Biochemist: The target is a YggU-like protein from Plenodomus: MSFTAKLTPAIRSVRGSWHLHCHVKPGVDSSRNGISAVTEDAVKVCVAAQAKGGEANDAVLHVIRCALKARRDDVTIVRGLQSRVKIVAVSSLELGDIPTNSGVQRVKRSLLSASCTY

The starting nanobody, numbered sequentially rather than by an antibody scheme, is: QVQLVETGGGSVQAGDSLTLSCAASERILSNADVGWYRQVPGKEREPVAALYPEDGSTNYADSVEGRFTISRDNAKNTMYLRMSSLKPEDTAVYYCAALLWDEDDDSKIYWGQGTQVTVSS

Predicted structure:
């Protein structure tokens, strides 16, 4: 694990929710829309929406909701509304009393296996 | 330019407490992921504690959990590491670190110069 990932991992558990350190690339072709990678320190998200007027934020939230099968109200941006680097909080995932390490891997697998169609 | 300066290191005996301070030259700690690392000669720097700005949550290395506490004072632009029940294995150079993300997708880690902590048995 890199020094950055050890300080700021891509996925961490926070008081019954999951924080995703998302790195957003806006304005891509629609064929590239979605999660392009999950590294040790970033969930890399490409969105066709432009980086203004909140359009990229809405697209990022949609991508994450689809990937994790989460409800609209359970996915929010808690940091980085005006930045390509965002912290997305996801609550109410049905992970039960899974140990944190197992929960992180389950979230990672869900993000990597996402095949949402817009 | 961001500068981080650690103070509070020194030599203590096993079981003692010590508090490290890290002052930042700019008002960045309220918006940065901040933490403490330590390094024993011949080994890589390893994480000790982290504090996250969005909700004040923390993360600790297993070897220090329950003994060390990270905190910050945003008015003083300073973060702290309170170390209690110190062990000889805690002997290391301690570094504060701040991870700032900007509009580019590259992150940047700023490091302090380090402060020596020596714990004698």
């Amino acid at each position: 694990m890199s020094f950055t990932a050890k300080l700021t991992p891509a996925i961490r558990s926070v008081r019954g929710s999951w924080h995703l350190h998302c790195h957003v690339k806006p304005g891509v072709d629609s064929s590239r829309n979605g999660i392009s990678a999950v590294t040790e320190d970033a969930v890399k998200v490409c969105v066709a929406a432009q980086a203004k007027g909140g359009e990229a934020n809405d697209a990022v939230l949609h991508v994450i909701r689809c990937a994790l099968k989460a409800r609209r109200d359970d996915v929010t941006i808690v940091r980085g509304l005006q930045s390509r680097v965002k912290i997305v909080a996801v609550s109410s995932l049905e992970l039960g009393d899974i140990p944190t390490n197992s929960g992180v891997q389950r979230v990672k697998r869900s993000l990597l296996s996402a095949s949402c169609t817009y | 330019q961001v500068q981080l300066v650690e103070t509070g290191g020194g030599s203590v005996q096993a079981g003692d407490s010590l508090t490290l301070s890290c002052a930042a030259s700019e008002r960045i700690l309220s918006n940065a992921d901040v933490g403490w690392y330590r390094q024993v000669p011949g080994k890589e720097r390893e994480p000790v504690a982290a504090l996250y700005p969005e909700d004040g949550s923390t993360n600790y290395a297993d070897s220090v959990e329950g003994r060390f506490t990270i905190s910050r004072d945003n008015a003083k632009n300073t973060m702290y590491l309170r170390m209690s029940s110190l062990k000889p294995e805690d002997t290391a150079v301690y570094y504060c670190a701040a991870l700032l993300w900007d509009e580019d997708d590259d992150s940047k880690i700023y490091w302090g110069q380090g402060t020596q902590v020596t714990v004698s048995s």

Structural biologist: Every structure and binding outcome here is predicted, not measured.

Biochemist: What do the binder mutations Asp33Glu, Gly35Arg and Asp104Arg do in the first trial?

Structural biologist: Predicted binding is much weaker, with no reliable pose. Binder Asp33 in CDR1 had hydrogen-bonded to target Thr8 and paired with target Arg79, while the other two positions made only glancing contact. An arginine replacing tiny Gly35 may crowd target Leu7.

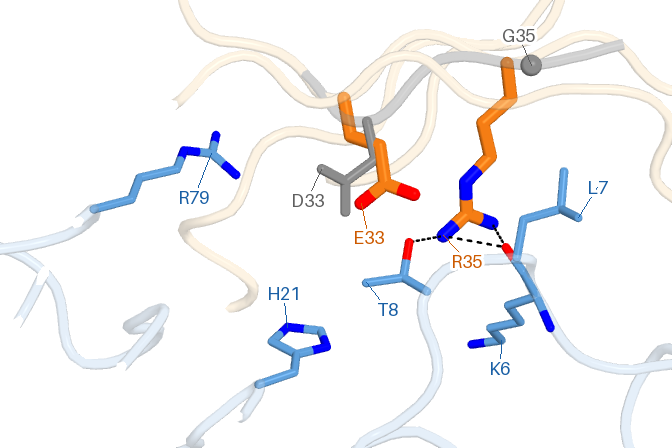
Asp33Glu and Gly35Arg near target Leu7, Thr8 and Arg79, with old side chains gray, new ones orange and target residues blue. Each close-up shows one of several predicted models, with close polar atoms joined by dashes; a bond that most other predictions lack is treated as absent in the text.

Biochemist: From the starting design again, what about Ala50Met, Asp104Gln and Ser107Arg?

Structural biologist: They also make predicted binding much weaker, and the binder's placement is uncertain. The original residues only brushed target Leu7, Arg84 and Thr4, respectively, so added bulk or altered charge seems a likelier cause than lost contacts.

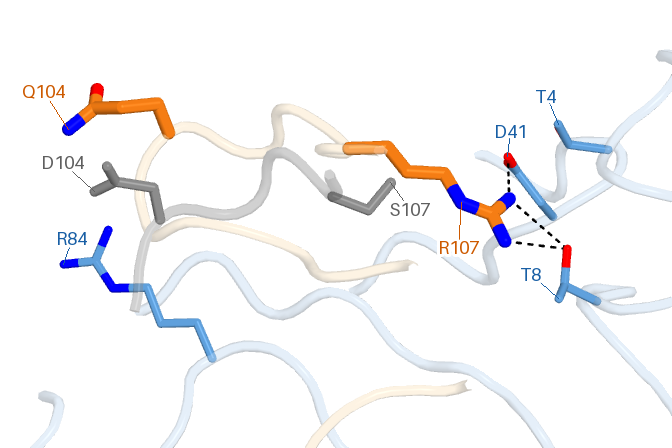
Ser107Arg and Asp104Gln with target Thr4, Thr8 and Arg84.

Biochemist: And Val34Ile, Leu100Ile and Ser107Pro?

Structural biologist: Predicted binding is stronger, making this the best design so far. Binder Pro107 rests against target Val85, and its ring may also stiffen CDR3. Neither isoleucine has much contact with the target, though their effects can't be separated from the proline's. Binder Asp55 gains a salt bridge to target Arg12, while binder Asp33 loses its bridge to target Arg79.

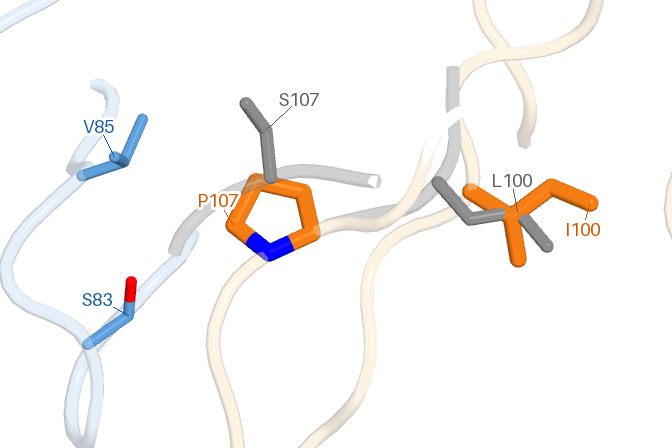
Ser107Pro and Leu100Ile with target Ser83 and Val85, the old binder overlaid on the new pose.

Biochemist: Carrying those forward, how do Ala50Leu and Tyr52Thr fare?

Structural biologist: Binding is predicted to be much weaker, and no dependable pose emerges. Binder Tyr52 in CDR2 had hydrogen-bonded to the backbone of target Leu7 and lain against target Thr8, Pro9 and Arg12. Threonine probably can't span that surface, and leucine may be too large at binder position 50.

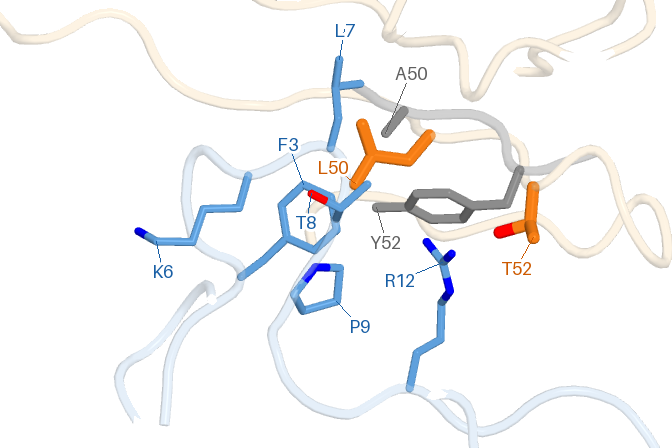
Tyr52Thr and Ala50Leu with target Leu7, Thr8, Pro9 and Arg12.

Biochemist: What comes of Asp55Phe, Leu99Glu and Ile109Leu?

Structural biologist: Much weaker predicted binding. Binder Phe55 reaches target Val14, His19 and Arg79 but gives up the salt bridge to target Arg12. Binder Glu99 puts a charge against hydrophobic target Leu7, and binder Leu109 only grazes target Ala5. Either change in charge could be costly.

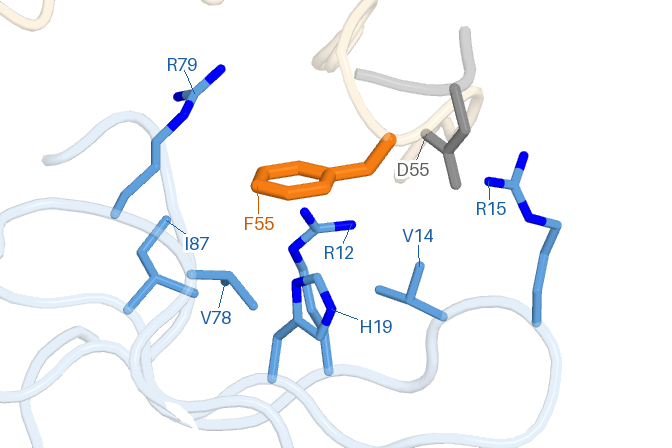
Asp55Phe with target Arg12, Val14, His19 and Arg79, the old binder overlaid on the new pose.

Biochemist: How about Asp104Met with Pro107Ile?

Structural biologist: That pair weakens predicted binding. Binder Ile107 still meets target Val85, and binder Met104 stays marginal beside target Gln82, so the local contacts don't explain it. Elsewhere, hydrogen bonds to target Thr8 and Arg79 disappear, perhaps because the binder settles differently.

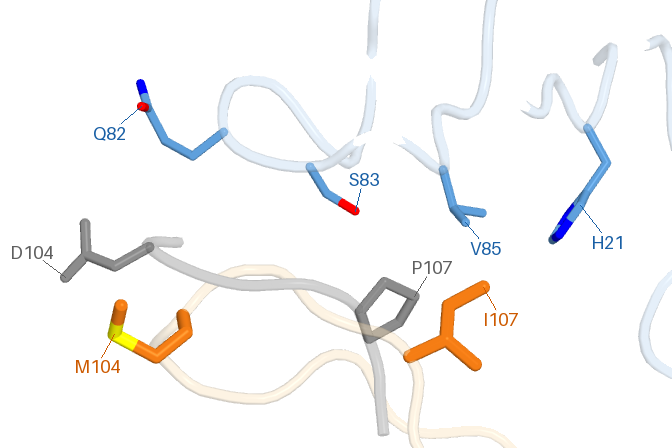
Pro107Ile and Asp104Met with target Gln82 and Val85.

Biochemist: And the trial with Tyr52Phe, Pro53Glu and Ser57Asn?

Structural biologist: Predicted binding comes out weaker. Binder Phe52 keeps the ring's packing but lacks the hydroxyl that bonded to the target backbone. Binder Asn57 loses serine's hydrogen bond to target Arg12, and binder Glu53 finds no stable partner. The missing polar contacts are a plausible cause.

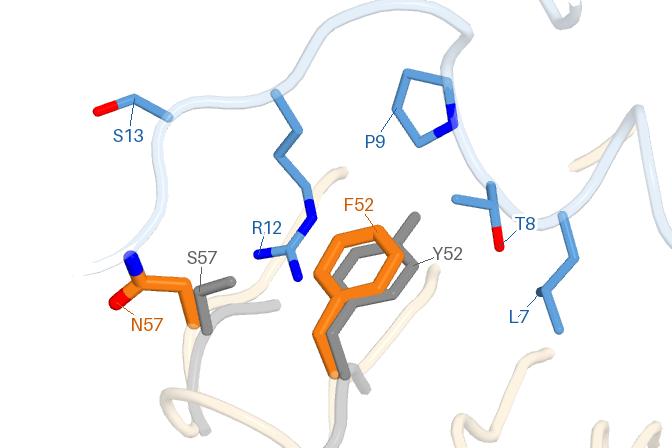
Tyr52Phe and Ser57Asn with target Leu7, Pro9 and Arg12.

Biochemist: What happens with Leu99Thr and Ile109Phe?

Structural biologist: Predicted binding is about the same, so neither is kept. Binder Phe109 gains packing against target Leu7, which binder Thr99 only skims. That gain may be offset by losses elsewhere, including binder Trp101's contact with target Lys86.

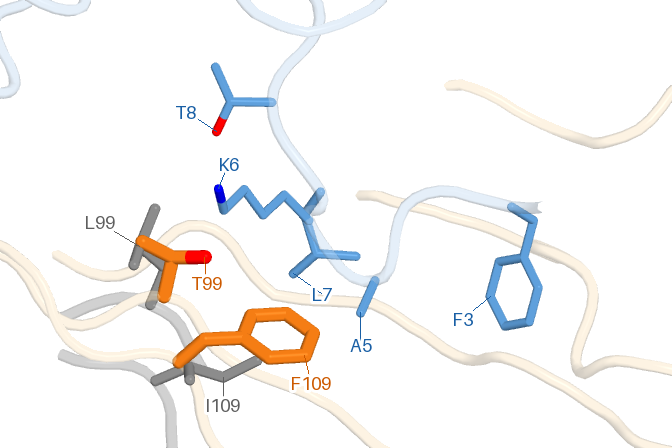
Ile109Phe and Leu99Thr with target Leu7 and Thr8.

Biochemist: What about Asp33Asn, Pro53Ala and Pro107Ser?

Structural biologist: Again predicted binding hardly changes, and the best design so far stands. Binder Asn33 trades a hydrogen bond with target Thr8 for one with the backbone of target Leu7. Binder Ala53 stays peripheral, and binder Ser107 still contacts target Val85, so proline isn't essential for that contact.

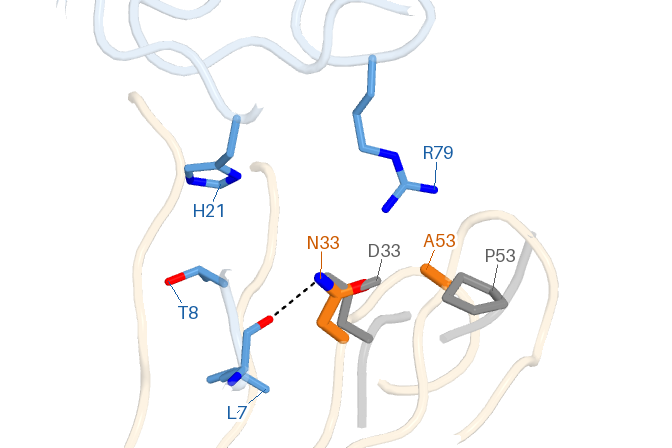
Asp33Asn and Pro53Ala with target Leu7, Thr8 and Arg79.

Biochemist: How do Ala50Met, Trp101Gln and Pro107His turn out?

Structural biologist: Predicted binding is much weaker, without a trustworthy pose. Binder Trp101 had covered target Arg79, Gly80, Val85, Lys86 and Ile87, a broad patch that glutamine is unlikely to fill. Binder position 50 is also enlarged again, so the blame may be shared.

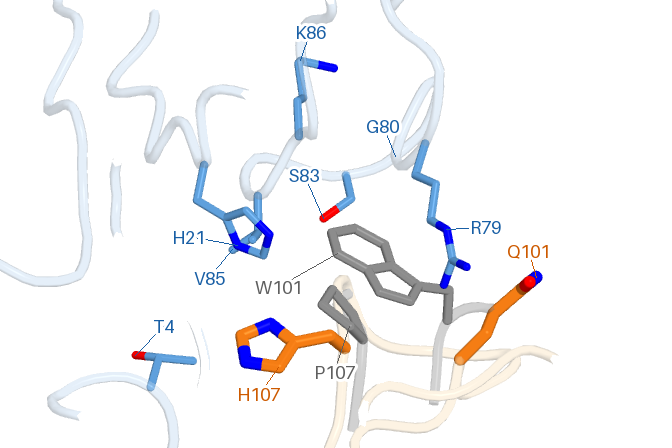
Trp101Gln and Pro107His with target Arg79, Gly80, Val85 and Lys86, the variant overlaid on the earlier design's pose.

Biochemist: And Asn31Phe with Asp55Ile?

Structural biologist: These give much weaker predicted binding and no convincing pose. The backbone of binder Asn31 had hydrogen-bonded to target Arg79, and binder Asp55 had paired with target Arg12 while lying against target Arg15. Hydrophobic replacements probably suit these basic surroundings poorly.

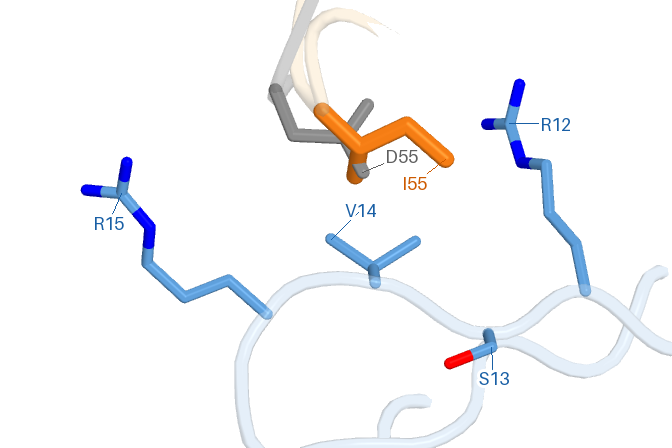
Asp55Ile with target Arg12, Val14 and Arg15.

Biochemist: What do Pro53Gly, Leu99Glu and Ile109Leu give?

Structural biologist: Weaker predicted binding, even though binder Glu99 hydrogen-bonds to target Thr8 and binder Leu109 meets target Leu7. Binder Glu54 loses its contacts with target His19 and Arg79. The neighbouring glycine may loosen CDR2, or stripping water from the new glutamate may cost more than its bond repays.

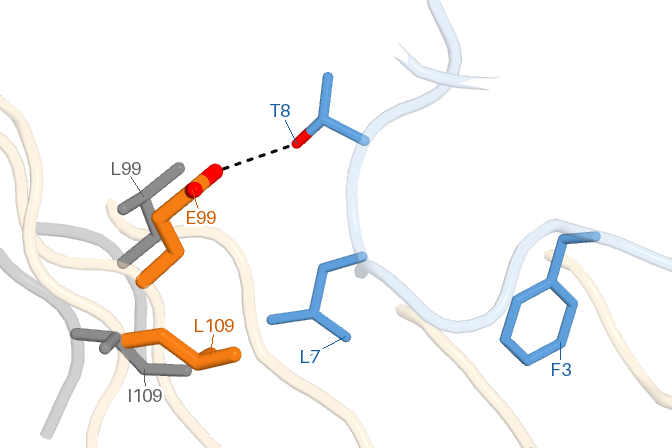
Leu99Glu and Ile109Leu with target Phe3, Leu7 and Thr8.

Biochemist: How about Asn31Asp, Asp33Asn and Asp106Glu?

Structural biologist: Predicted binding strengthens, and this becomes the best design so far. Binder Asn33 bonds to the backbone of target Leu7, and binder Ala50, Tyr52 and Asn59 all engage target Lys6. Yet binder Asp31 loses the hydrogen bond to target Arg79, and binder Glu106 keeps the one to target Ser83 but not to Arg84. These trades single out no mutation, and Asp33Asn brought no net gain in its earlier combination.

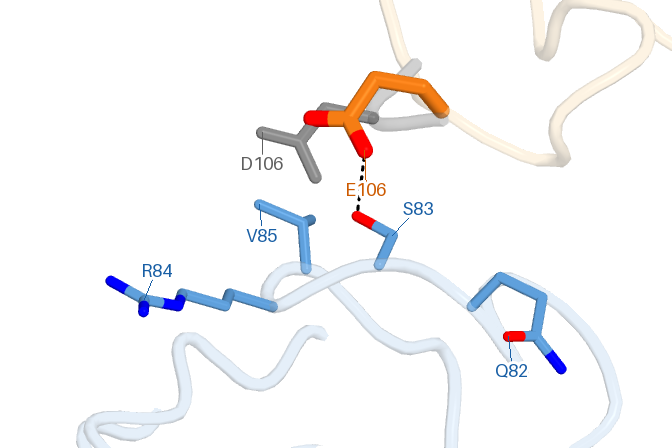
Asp106Glu with target Ser83 and Arg84.

Biochemist: On that design, what do Leu99Gln, Trp101Met and Pro107Phe do?

Structural biologist: They leave predicted binding much weaker, and the pose shifts. Binder Met101 still touches target Arg79 and Val85 but no longer Gly80 or Ile87. Binder Gln99 adds a hydrogen bond to target Thr8, and binder Phe107 reaches target His21, but these seem poor compensation for tryptophan's broad ring.

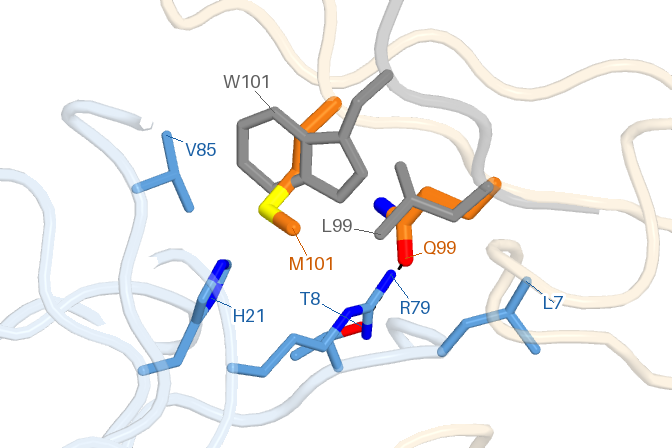
Trp101Met and Leu99Gln with target Leu7, Thr8, Arg79 and Val85, the old binder overlaid on the new pose.

Biochemist: And Asp31Gly, Tyr52Trp and Asp55Ile?

Structural biologist: Much weaker binding is predicted, with no well-defined pose. Isoleucine can't make binder Asp55's salt bridge to target Arg12, and tryptophan may not fit where binder Tyr52 nestled among target Lys6, Pro9 and Arg12. Binder Asp31 had little contact to lose.

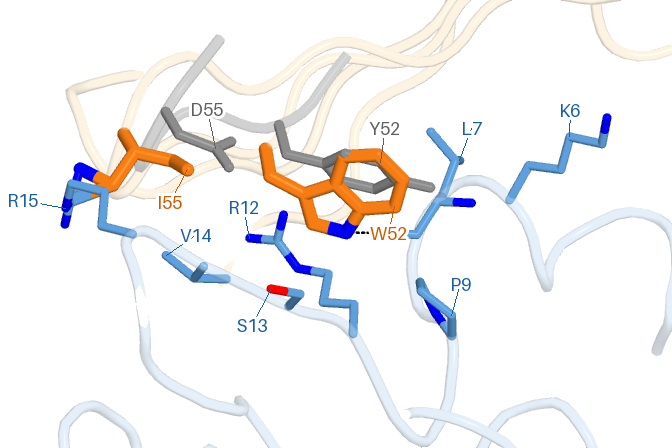
Tyr52Trp and Asp55Ile with target Lys6, Pro9 and Arg12.

Biochemist: What comes of Asp104Gly and Glu106Asp?

Structural biologist: Stronger predicted binding, so both join the best design so far. Back as aspartate, binder residue 106 hydrogen-bonds to both target Ser83 and the backbone of target Arg84, suggesting the shorter acid fits better. Binder Gly104 only brushes target Gln82 but may ease the loop's turn. The gain comes despite binder Asp105 losing its bonds to the backbone of target Gly80 and Leu81.

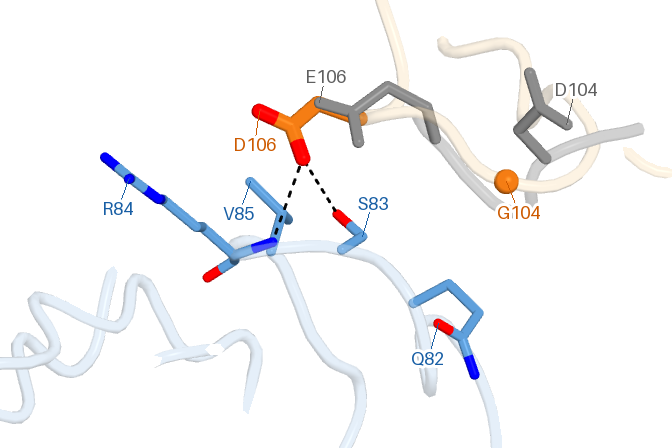
Glu106Asp and Asp104Gly with target Gln82, Ser83 and Arg84.

Biochemist: From there, how do Ala50Ser, Glu54Arg and Asp106Ala fare?

Structural biologist: Predicted binding becomes much weaker. Binder Glu54 had formed a salt bridge with target Arg12, whereas arginine brings a positive charge close to target Arg79, probably repelling it. Binder Ala106 also forfeits both of aspartate's hydrogen bonds, while binder Ser50 makes little contact.

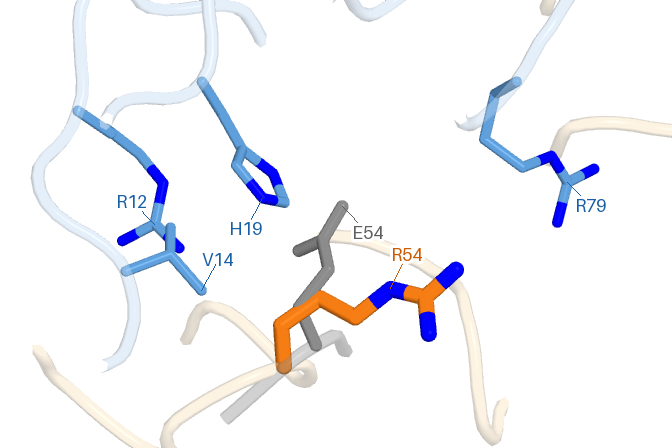
Glu54Arg with target Arg12, His19 and Arg79.

Biochemist: What about Asn33Ala, Tyr52Phe and Glu54Pro?

Structural biologist: Binding is predicted to be weaker. Binder Ala33 and Phe52 lose the hydrogen bonds to the backbone of target Leu7 and Lys6, and binder Pro54 makes no lasting contact where glutamate held target Arg12. Each removes a polar interaction, so any could contribute.

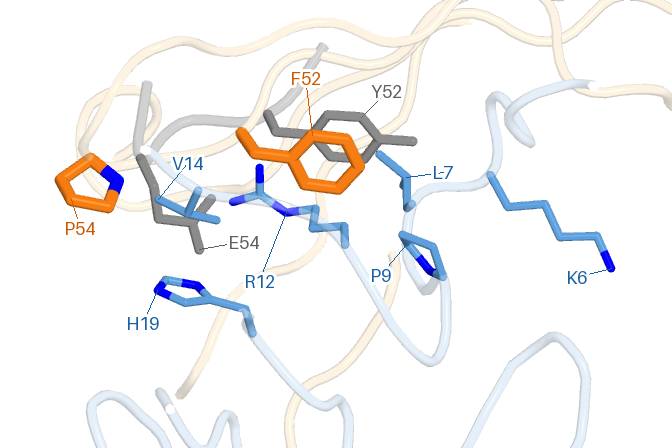
Tyr52Phe and Glu54Pro with target Lys6, Leu7, Pro9 and Arg12.

Biochemist: And Gly104Ser with Asp106Tyr?

Structural biologist: Predicted binding weakens. Binder Tyr106 leans on target Ser83 but makes neither of aspartate's hydrogen bonds. Binder Ser104 only skims target Gln82, as glycine did, so the lost bonds are the likelier reason.

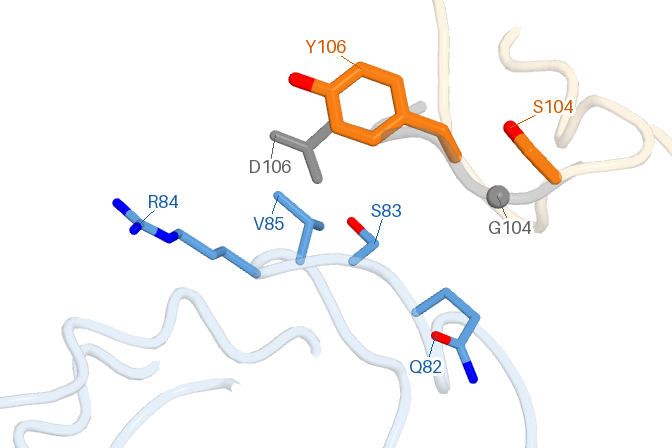
Asp106Tyr and Gly104Ser with target Gln82, Ser83 and Arg84.

Biochemist: Which design is best overall?

Structural biologist: The one carrying Asn31Asp, Asp33Asn, Val34Ile, Leu100Ile, Asp104Gly and Ser107Pro. Its predicted binding is much stronger than the starting design's, and its interface is modelled with confidence. Its sequence is: QVQLVETGGGSVQAGDSLTLSCAASERILSDANIGWYRQVPGKEREPVAALYPEDGSTNYADSVEGRFTISRDNAKNTMYLRMSSLKPEDTAVYYCAALIWDEGDDPKIYWGQGTQVTVSS

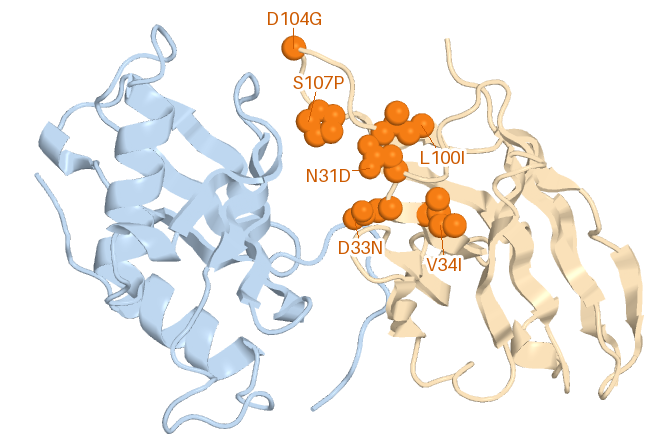
The final complex, with the target pale blue, the binder pale orange and side chains that differ from the start as orange spheres.

Biochemist: So what does this target want from a binder?

Structural biologist: The predictions favor engaging three areas. Along the target's Lys6 to Pro9 loop, binder Asn33, Tyr37 and Tyr52 combine packing with hydrogen bonds to the target backbone, while hydrophobic binder Leu99 and Ile109 cover target Leu7. At target Arg12, they favor acids at binder positions 54 and 55, supported by the hydroxyl of binder Ser57. Across target Arg79 to Ile87, they favor a CDR3 with the broad ring of Trp101, the short hydrogen-bonding acid Asp106 and a compact residue such as Pro107.

Because the mutations come in groups, the warnings are inferences. On the binder, the predictions argue against bulk at position 50, replacing Tyr52 or Trp101, a positive charge at 54, hydrophobic residues at 55, glutamate at 99, and side chains at 106 that give up its hydrogen bonds.